The target is a putative hydratase from Pseudomonadota.

Target sequence: MKNFTYDELSVGQSGGLEKTVTAKDVLLFAAVTGDTNPAHLDPEYAEQTMFKGVIAHGMYSAGLISAVLGTRFPGPGTIYLGQDLQFKRPVNIGDTLTVTLTVADKRDDKKIVTLACEVVNQDGKVVVTGNSTIIAPAISIEHELLCLGEVAVPEAPNEHFAALL

Starting minibinder sequence: GRKVDVEVDDSDLEDDILELVNKFRSMTYDEFVKFLEINRGYFKWYFESNDFSVEIVVSEGSDGEAVVYIKKVN

Here is the predicted structure of the unmutated complex.
Amino acid sequence: MKNFTYDELSVGQSGGLEKTVTAKDVLLFAAVTGDTNPAHLDPEYAEQTMFKGVIAHGMYSAGLISAVLGTRFPGPGTIYLGQDLQFKRPVNIGDTLTVTLTVADKRDDKKIVTLACEVVNQDGKVVVTGNSTIIAPAISIEHELLCLGEVAVPEAPNEHFAALL
Amino acid sequence: GRKVDVEVDDSDLEDDILELVNKFRSMTYDEFVKFLEINRGYFKWYFESNDFSVEIVVSEGSDGEAVVYIKKVN
């Protein structure tokens, strides 16, 4: 697959990915970041909240934006400079998220591109909105998406979370 | 038992917000007070992210009403 250089990007052009959120994803994100907030890992606690169960970390959705930038659009050679995001709705395990990044502005002096970010769920409801600022790739790169092998997960923190795995 | 009174300034609510409003209305005062210990910040975040302001008023020493005011922000 090929990246997109600054010169290959046009205002209005978009790219993205689709991802169904799993309990394994949430457990791995908590393990890697240390964010063990019971809203993410404890179904009995989450039952007491206004949500329909445990929720994924807001930064999980932002991580999907980073994955689009780094692997798909524009892809390798992209330098992520900053973001301004608003988290609009919770994400439950089993939700399917559609990430769309759209070129909103290009600035030629340092090959800076601003992308409008939108993450929507399976019901068409906005989960995340905002923008990302990047330096676009300067050269054309052909690459294959790296395939991670089987990933071991930590032991579930409680029996109720284990039942979601 | 005492009830939670939800006052809505704009009745054109999306389904997920309407479902939550109806859940509040089904709660007793005691259930809602316990629910608030966890959820006041979540109310504020969820409704305000969807263009509503939320104010929660809880009476003390009376028949014990909890009133949730929800208003569309222009």
């Amino acid at each position: 697959m090929k990246n997109f250089t600054y010169d290959e990007l046009s205002v209005g052009q978009s790219g993205g990915l689709e991802k169904t959120v799993t309990a394994k994803d949430v457990l791995l994100f908590a393990a890697v970041t240390g964010d063990t907030n019971p809203a993410h890992l404890d179904p009995e606690y989450a039952e007491q909240t206004m949500f329909k169960g445990v929720i994924a970390h807001g930064m999980y959705s932002a991580g999907l934006i980073s994955a689009v930038l780094g692997t798909r659009f524009p892809g390798p050679g992209t330098i992520y400079l900053g973001q301004d995001l608003q988290f609009k709705r919770p994400v439950n395990i089993g939700d399917t998220l559609t990430v769309t990044l759209t070129v909103a502005d290009k600035r030629d002096d340092k090959k800076i591109v601003t992308l409008a970010c939108e993450v929507v769920n399976q019901d068409g409801k906005v989960v995340v909105t905002g923008n990302s600022t990047i330096i676009a790739p300067a050269i054309s790169i052909e690459h294959e998406l790296l395939c991670l092998g089987e990933v071991a997960v930590p032991e579930a923190p409680n029996e109720h979370f284990a039942a979601l795995l | 038992g005492r009830k939670v009174d939800v006052e809505v300034d704009d009745s054109d609510l999306e389904d997920d917000i309407l479902e939550l409003v109806n859940k509040f209305r089904s709660m007793t005062y005691d259930e809602f007070v316990k629910f608030l210990e966890i959820n006041r910040g979540y109310f504020k975040w969820y409704f305000e992210s969807n263009d509503f302001s939320v104010e929660i008023v809880v009476s003390e020493g009376s028949d014990g009403e909890a009133v949730v005011y929800i208003k569309k922000v222009n």

All structures and binding outcomes described here are computer predictions, not measurements.

## Candidate 1: Ser49Asn

Ser49Asn, in the binder's second helix, leaves computed binding about level with the starting design, which remains the reference. Serine hydrogen-bonds to the backbone of target Phe87 and rests against target Lys88. Asparagine keeps only a main-chain hydrogen bond to that lysine, so the serine's other contacts appear dispensable.

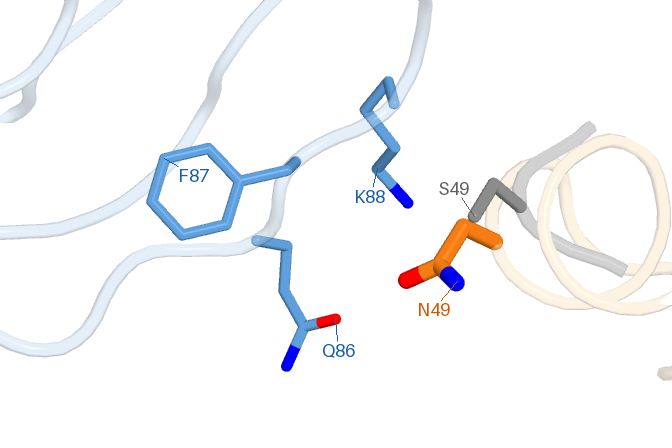
Ser49Asn beside target Gln86, Phe87 and Lys88, with the old side chain gray, the new one orange and target residues blue. The close-ups each come from a single predicted structure, whose polar contacts are dashed; the text follows the consensus of the predictions, so the two can differ.

## Candidate 2: Lys23Glu

With Lys23Glu, in the first helix, computed binding goes up. The lysine only grazes target Thr49, whereas glutamate forms a salt bridge with target Lys52. The gain may owe less to that bridge than to removing a positive charge near the target's lysine. This candidate becomes the reference.

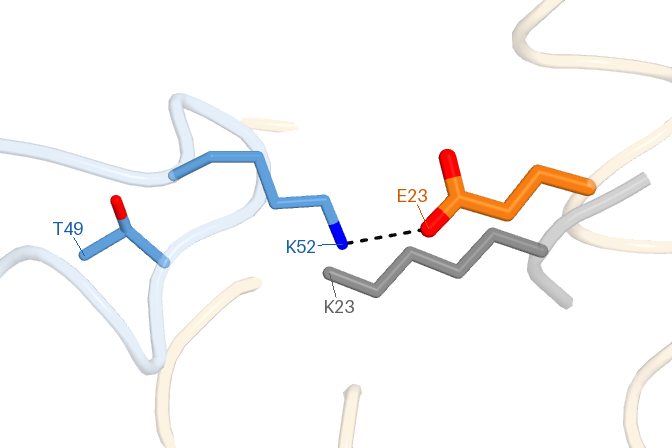
Lys23Glu beside target Thr49 and Lys52.

## Candidate 3: Leu20Val

Leu20Val, also in the first helix, makes a far poorer predicted binder. Leucine lies against target Met50, and with valine the binder cannot be placed reliably. The shorter, β-branched side chain probably fails to reach the methionine, and it is also less suited to a helix.

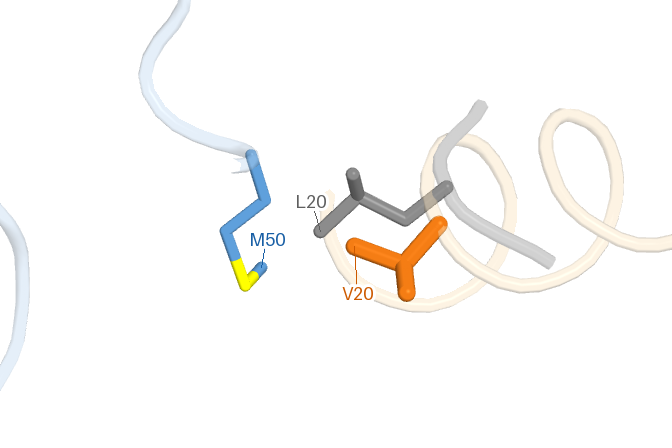
Leu20Val overlaid on the reference pose, with target Met50.

## Candidate 4: Tyr42Gln

Tyr42Gln, in the second helix, is predicted to be severely damaging. In the reference, tyrosine hydrogen-bonds to target Tyr45 and covers target Thr49, Met50 and Phe51. The variant yields no dependable complex. Glutamine can form hydrogen bonds, but presumably cannot replace the ring's broad nonpolar face.

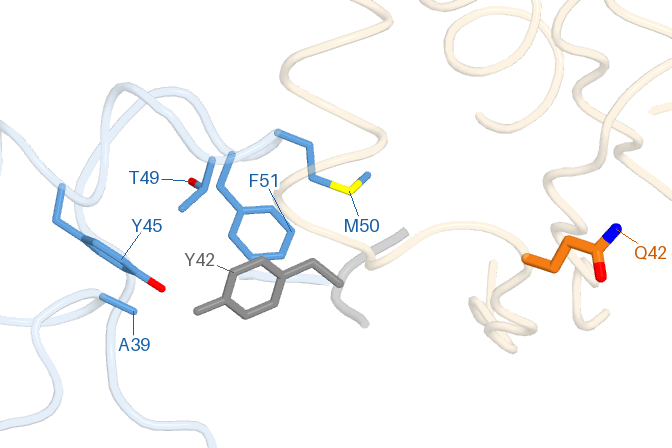
Tyr42Gln on the reference pose, with target Ala39, Tyr45, Thr49, Met50 and Phe51.

## Candidate 5: Tyr42Arg

Computed binding falls steeply with Tyr42Arg, and the binder's position becomes uncertain. Arginine has ample length, but would bring a charge to target Met50 and Phe51, where shedding its water is likely to be costly.

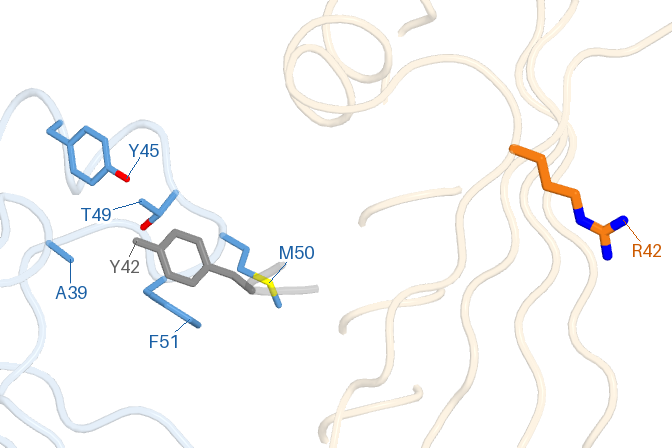
Tyr42Arg on the reference pose, with target Ala39, Tyr45, Thr49, Met50 and Phe51.

## Candidate 6: Asn39Trp

The Asn39Trp candidate is predicted to bind much more weakly. From the second helix, asparagine hydrogen-bonds to the target backbone at Gln48 and Met50 while nestling against target Thr49 and Met50. Tryptophan gives no trustworthy arrangement, plausibly because it is too bulky and cannot reproduce the amide's bonding.

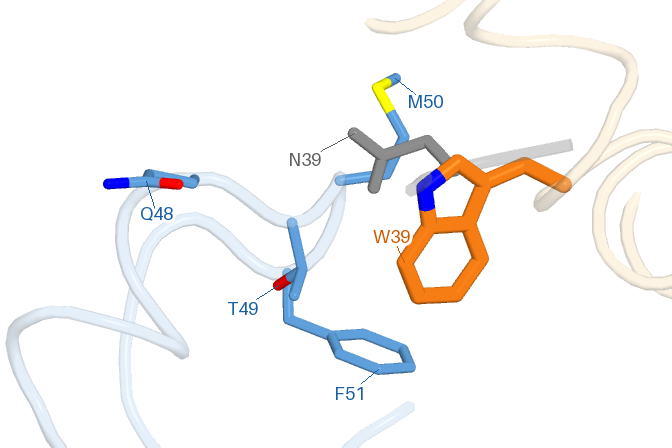
Asn39Trp beside target Gln48, Thr49, Met50 and Phe51.

## Candidate 7: Phe43Tyr

Phe43Tyr, in the second helix, sends computed binding sharply down and leaves the complex ill defined. The reference phenylalanine only brushes target Met50, so direct contacts do not explain the size of the loss. The added hydroxyl may disturb a snug nonpolar environment within the binder.

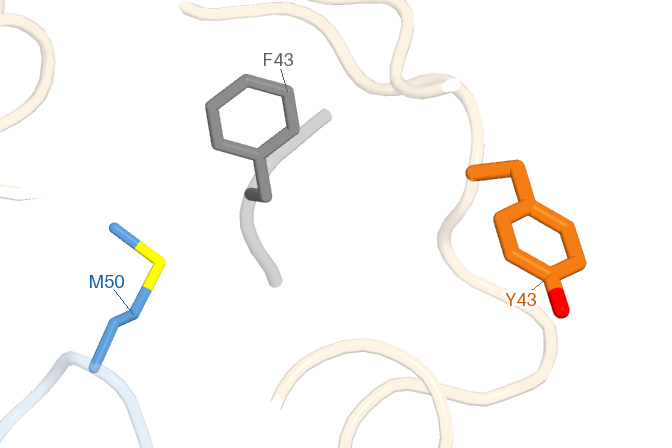
Phe43Tyr overlaid on the reference pose, with target Met50.

## Candidate 8: Asn50Asp

Asn50Asp, at the end of the second helix, is predicted to be very damaging. Asparagine hydrogen-bonds to target Arg89 and the backbone of target Lys88. Although a negative charge might seem to suit these neighbours, no reliable binding mode emerges. One likely reason is that aspartate's side chain cannot donate a hydrogen bond to a backbone carbonyl.

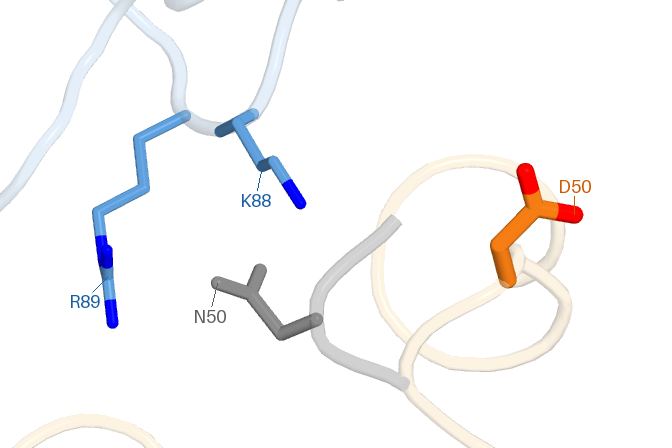
Asn50Asp on the reference pose, with target Lys88 and Arg89.

## Candidate 9: Asp51Gly

The loop mutation Asp51Gly is predicted to be tolerated, and the reference stays as it is. Aspartate makes only glancing contact with target Lys88, and glycine has no lasting partner. Binder Ser49 stops leaning on that lysine and binder Asn50 loses its hydrogen bond to target Arg89, at no evident cost.

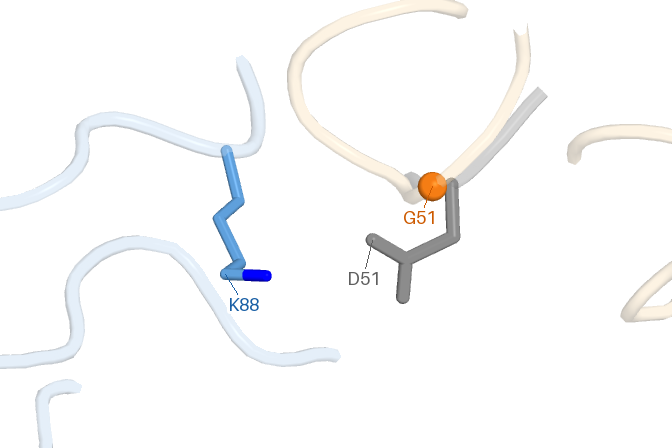
Asp51Gly beside target Lys88.

## Candidate 10: Phe35Ser

Phe35Ser, in the second helix, gives a much poorer predicted binder. Phenylalanine is one of the nonpolar groups around target Met50, and the serine variant finds no convincing fit. A small polar side chain probably leaves a gap in that enclosure and may also loosen the binder's core.

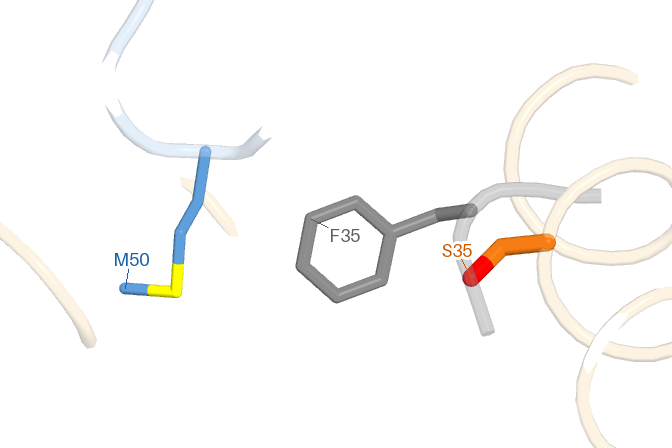
Phe35Ser overlaid on the reference pose, with target Met50.

## Candidate 11: Tyr42Leu

With Tyr42Leu, computed binding goes down, though less than with glutamine or arginine. Leucine still meets target Thr49, Met50 and Phe51, but lacks the hydrogen bond to target Tyr45. Nonpolar bulk seems enough to preserve the binding mode, while tyrosine's ring, hydroxyl or both add something further.

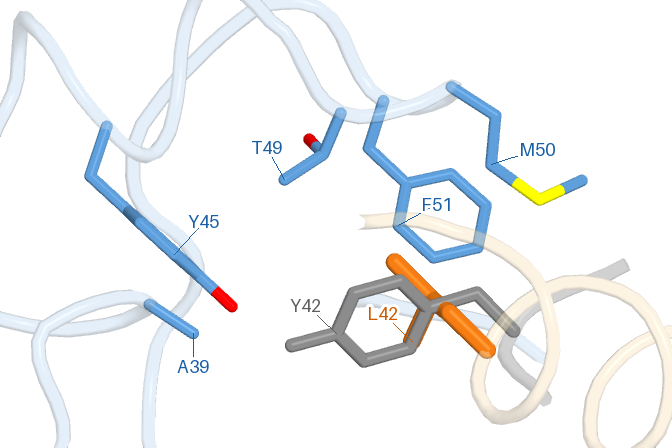
Tyr42Leu beside target Ala39, Tyr45, Thr49, Met50 and Phe51.

## Candidate 12: Tyr42Glu

Tyr42Glu is predicted to weaken binding greatly, and its contacts cannot be assigned with confidence. A carboxylate strongly prefers water, so it is probably a poor substitute for the ring against target Met50 and Phe51.

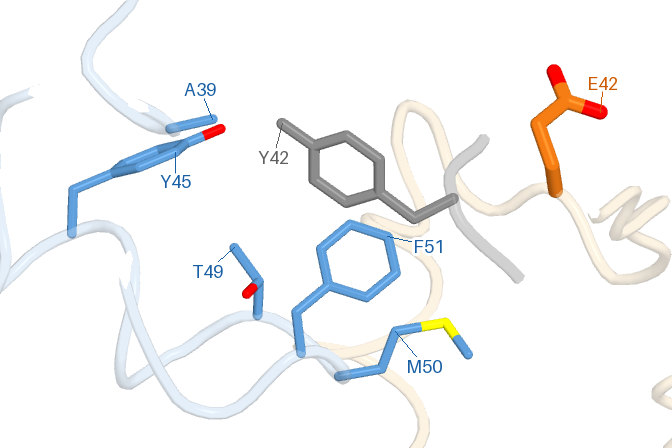
Tyr42Glu on the reference pose, with target Ala39, Tyr45, Thr49, Met50 and Phe51.

## Candidate 13: Tyr42Lys

The Tyr42Lys candidate is a far poorer predicted binder, with no settled placement. Charges of either sign and neutral glutamine all fare worse than leucine, suggesting that the patch beneath the tyrosine chiefly needs a hydrophobic partner.

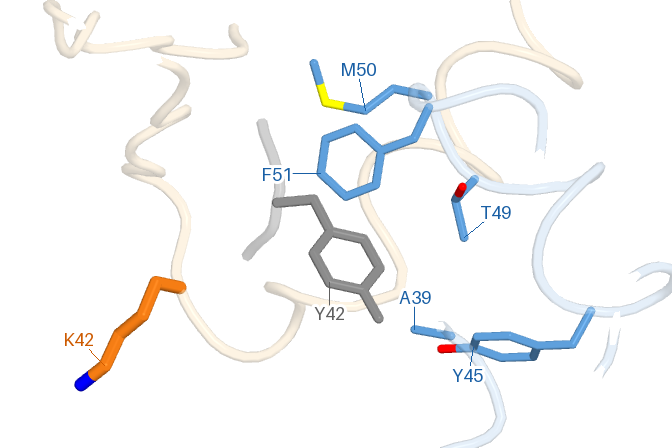
Tyr42Lys on the reference pose, with target Ala39, Tyr45, Thr49, Met50 and Phe51.

## Candidate 14: Glu23Gln

Glu23Gln makes little difference to computed binding and is not carried forward. The salt bridge to target Lys52 disappears, and glutamine forms no persistent contact in its place. This supports the reading that Lys23Glu helps mainly by removing the lysine.

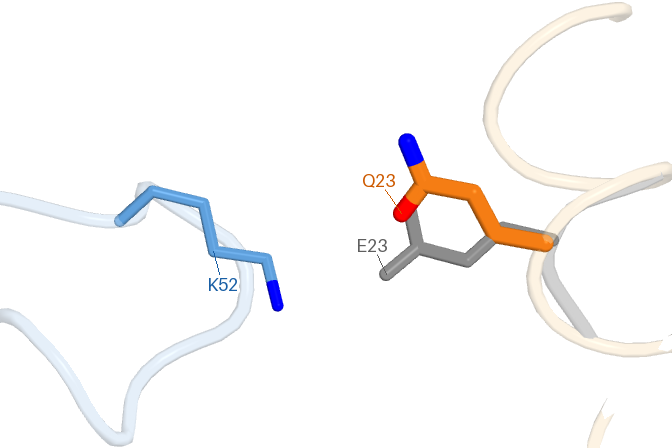
Glu23Gln beside target Lys52.

## Candidate 15: Phe43Asp

Phe43Asp causes a large drop in computed binding, with no credible complex to inspect. Losing a faint contact with target Met50 hardly accounts for this. Since tyrosine is also costly, the position seems to reject polar groups, perhaps because it supports the binder's fold.

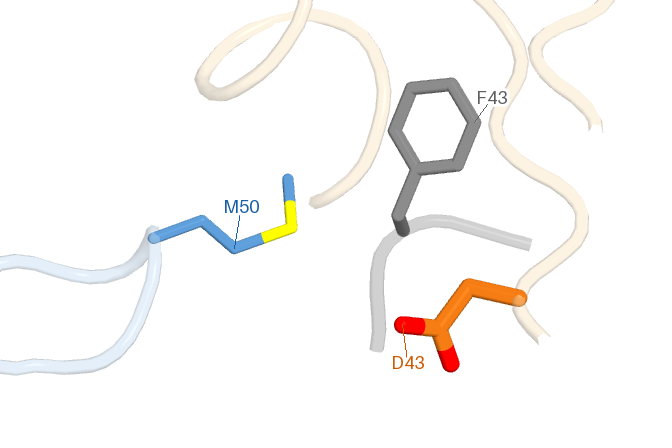
Phe43Asp overlaid on the reference pose, with target Met50.

## Candidate 16: Ile17Gln

Ile17Gln, in the first helix, is predicted to be advantageous and joins Lys23Glu in the reference. Isoleucine has no stable target contact, and glutamine just skims target Arg89. Binder Asn50 settles against target Lys88 but loses its bond to the arginine, while binder Ser49 gives up its bond to target Phe87 and its packing against the lysine. A polar residue may suit this charged edge, but the contacts offer no clear explanation.

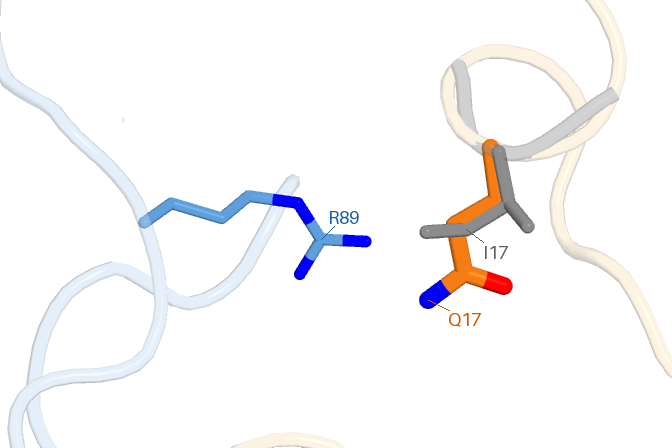
Ile17Gln beside target Arg89.

## Candidate 17: Glu23Asp

Computed binding holds roughly steady with Glu23Asp, so the reference keeps glutamate. The shorter aspartate retains the charge but not the salt bridge to target Lys52, which again appears optional.

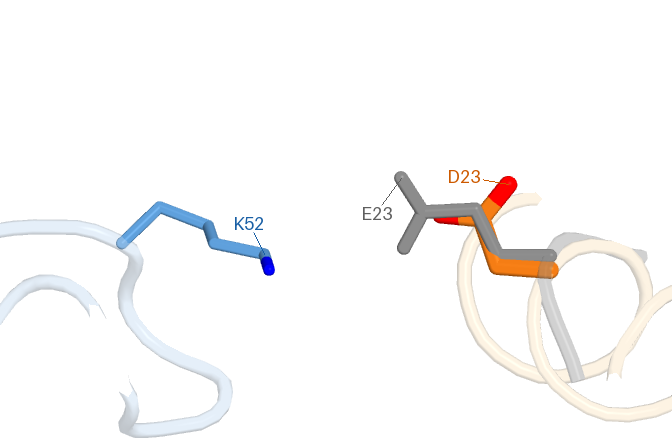
Glu23Asp beside target Lys52.

## Candidate 18: Phe24Ile

With Phe24Ile, in the first helix, the design is predicted to bind more tightly and becomes the reference. Neither side chain consistently touches the target. Elsewhere, binder Ile38 gains contact with target Thr49, and binder Asn39 loses its hydrogen bond to the backbone of target Gln48. The benefit is probably indirect, perhaps through repacking of the helices.

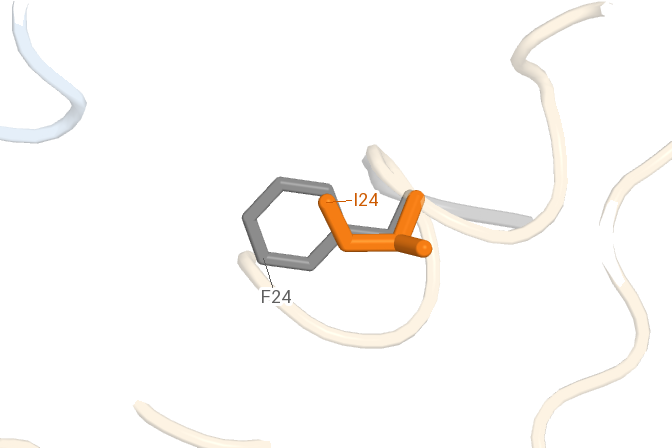
Phe24Ile, with no target residue near enough to be drawn.

## The resulting design and its target

The best design carries Ile17Gln, Lys23Glu and Phe24Ile. It is a far better predicted binder than the start, with a confidently modelled interface.

Final sequence: GRKVDVEVDDSDLEDDQLELVNEIRSMTYDEFVKFLEINRGYFKWYFESNDFSVEIVVSEGSDGEAVVYIKKVN

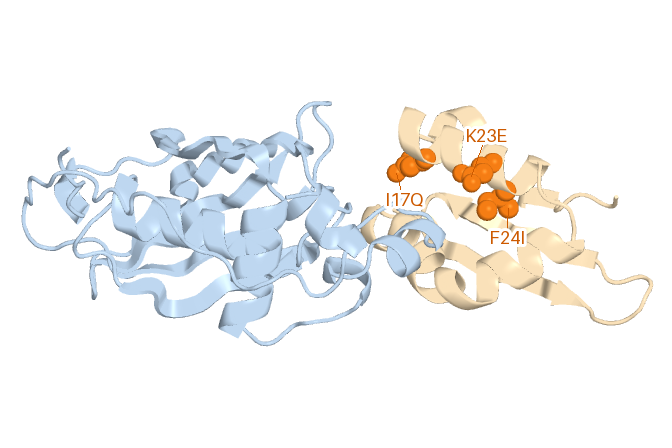
The whole final complex, with the target pale blue, the binder pale orange and side chains that differ from the start as orange spheres.

The predictions favor a hydrophobic enclosure for target Met50, built from binder Leu20, Phe35, Tyr42 and Tyr46, with Phe43 retained nearby. At binder position 42, tyrosine is the best residue tried and leucine a poorer substitute. Binder positions 39 and 50 favor asparagine, whose compact amide bonds to the target backbone.

Binder Trp45 spans target Phe51 and the stretch from Phe87 to Pro90, while binder Glu14, Asp15 and Asp16 supply acidic partners for the target's Arg89 and Lys125. These residues, like binder Tyr46, are not varied, so their importance is inferred from contacts alone.

At the margins of the interface, the predictions favor glutamine at binder position 17, isoleucine at 24, and glutamate, aspartate or glutamine over lysine at 23. They argue against shrinking the side chains around target Met50, placing charged or strongly polar residues at binder position 42, adding polarity at 43, crowding 39, or exchanging the amide at 50 for an acid.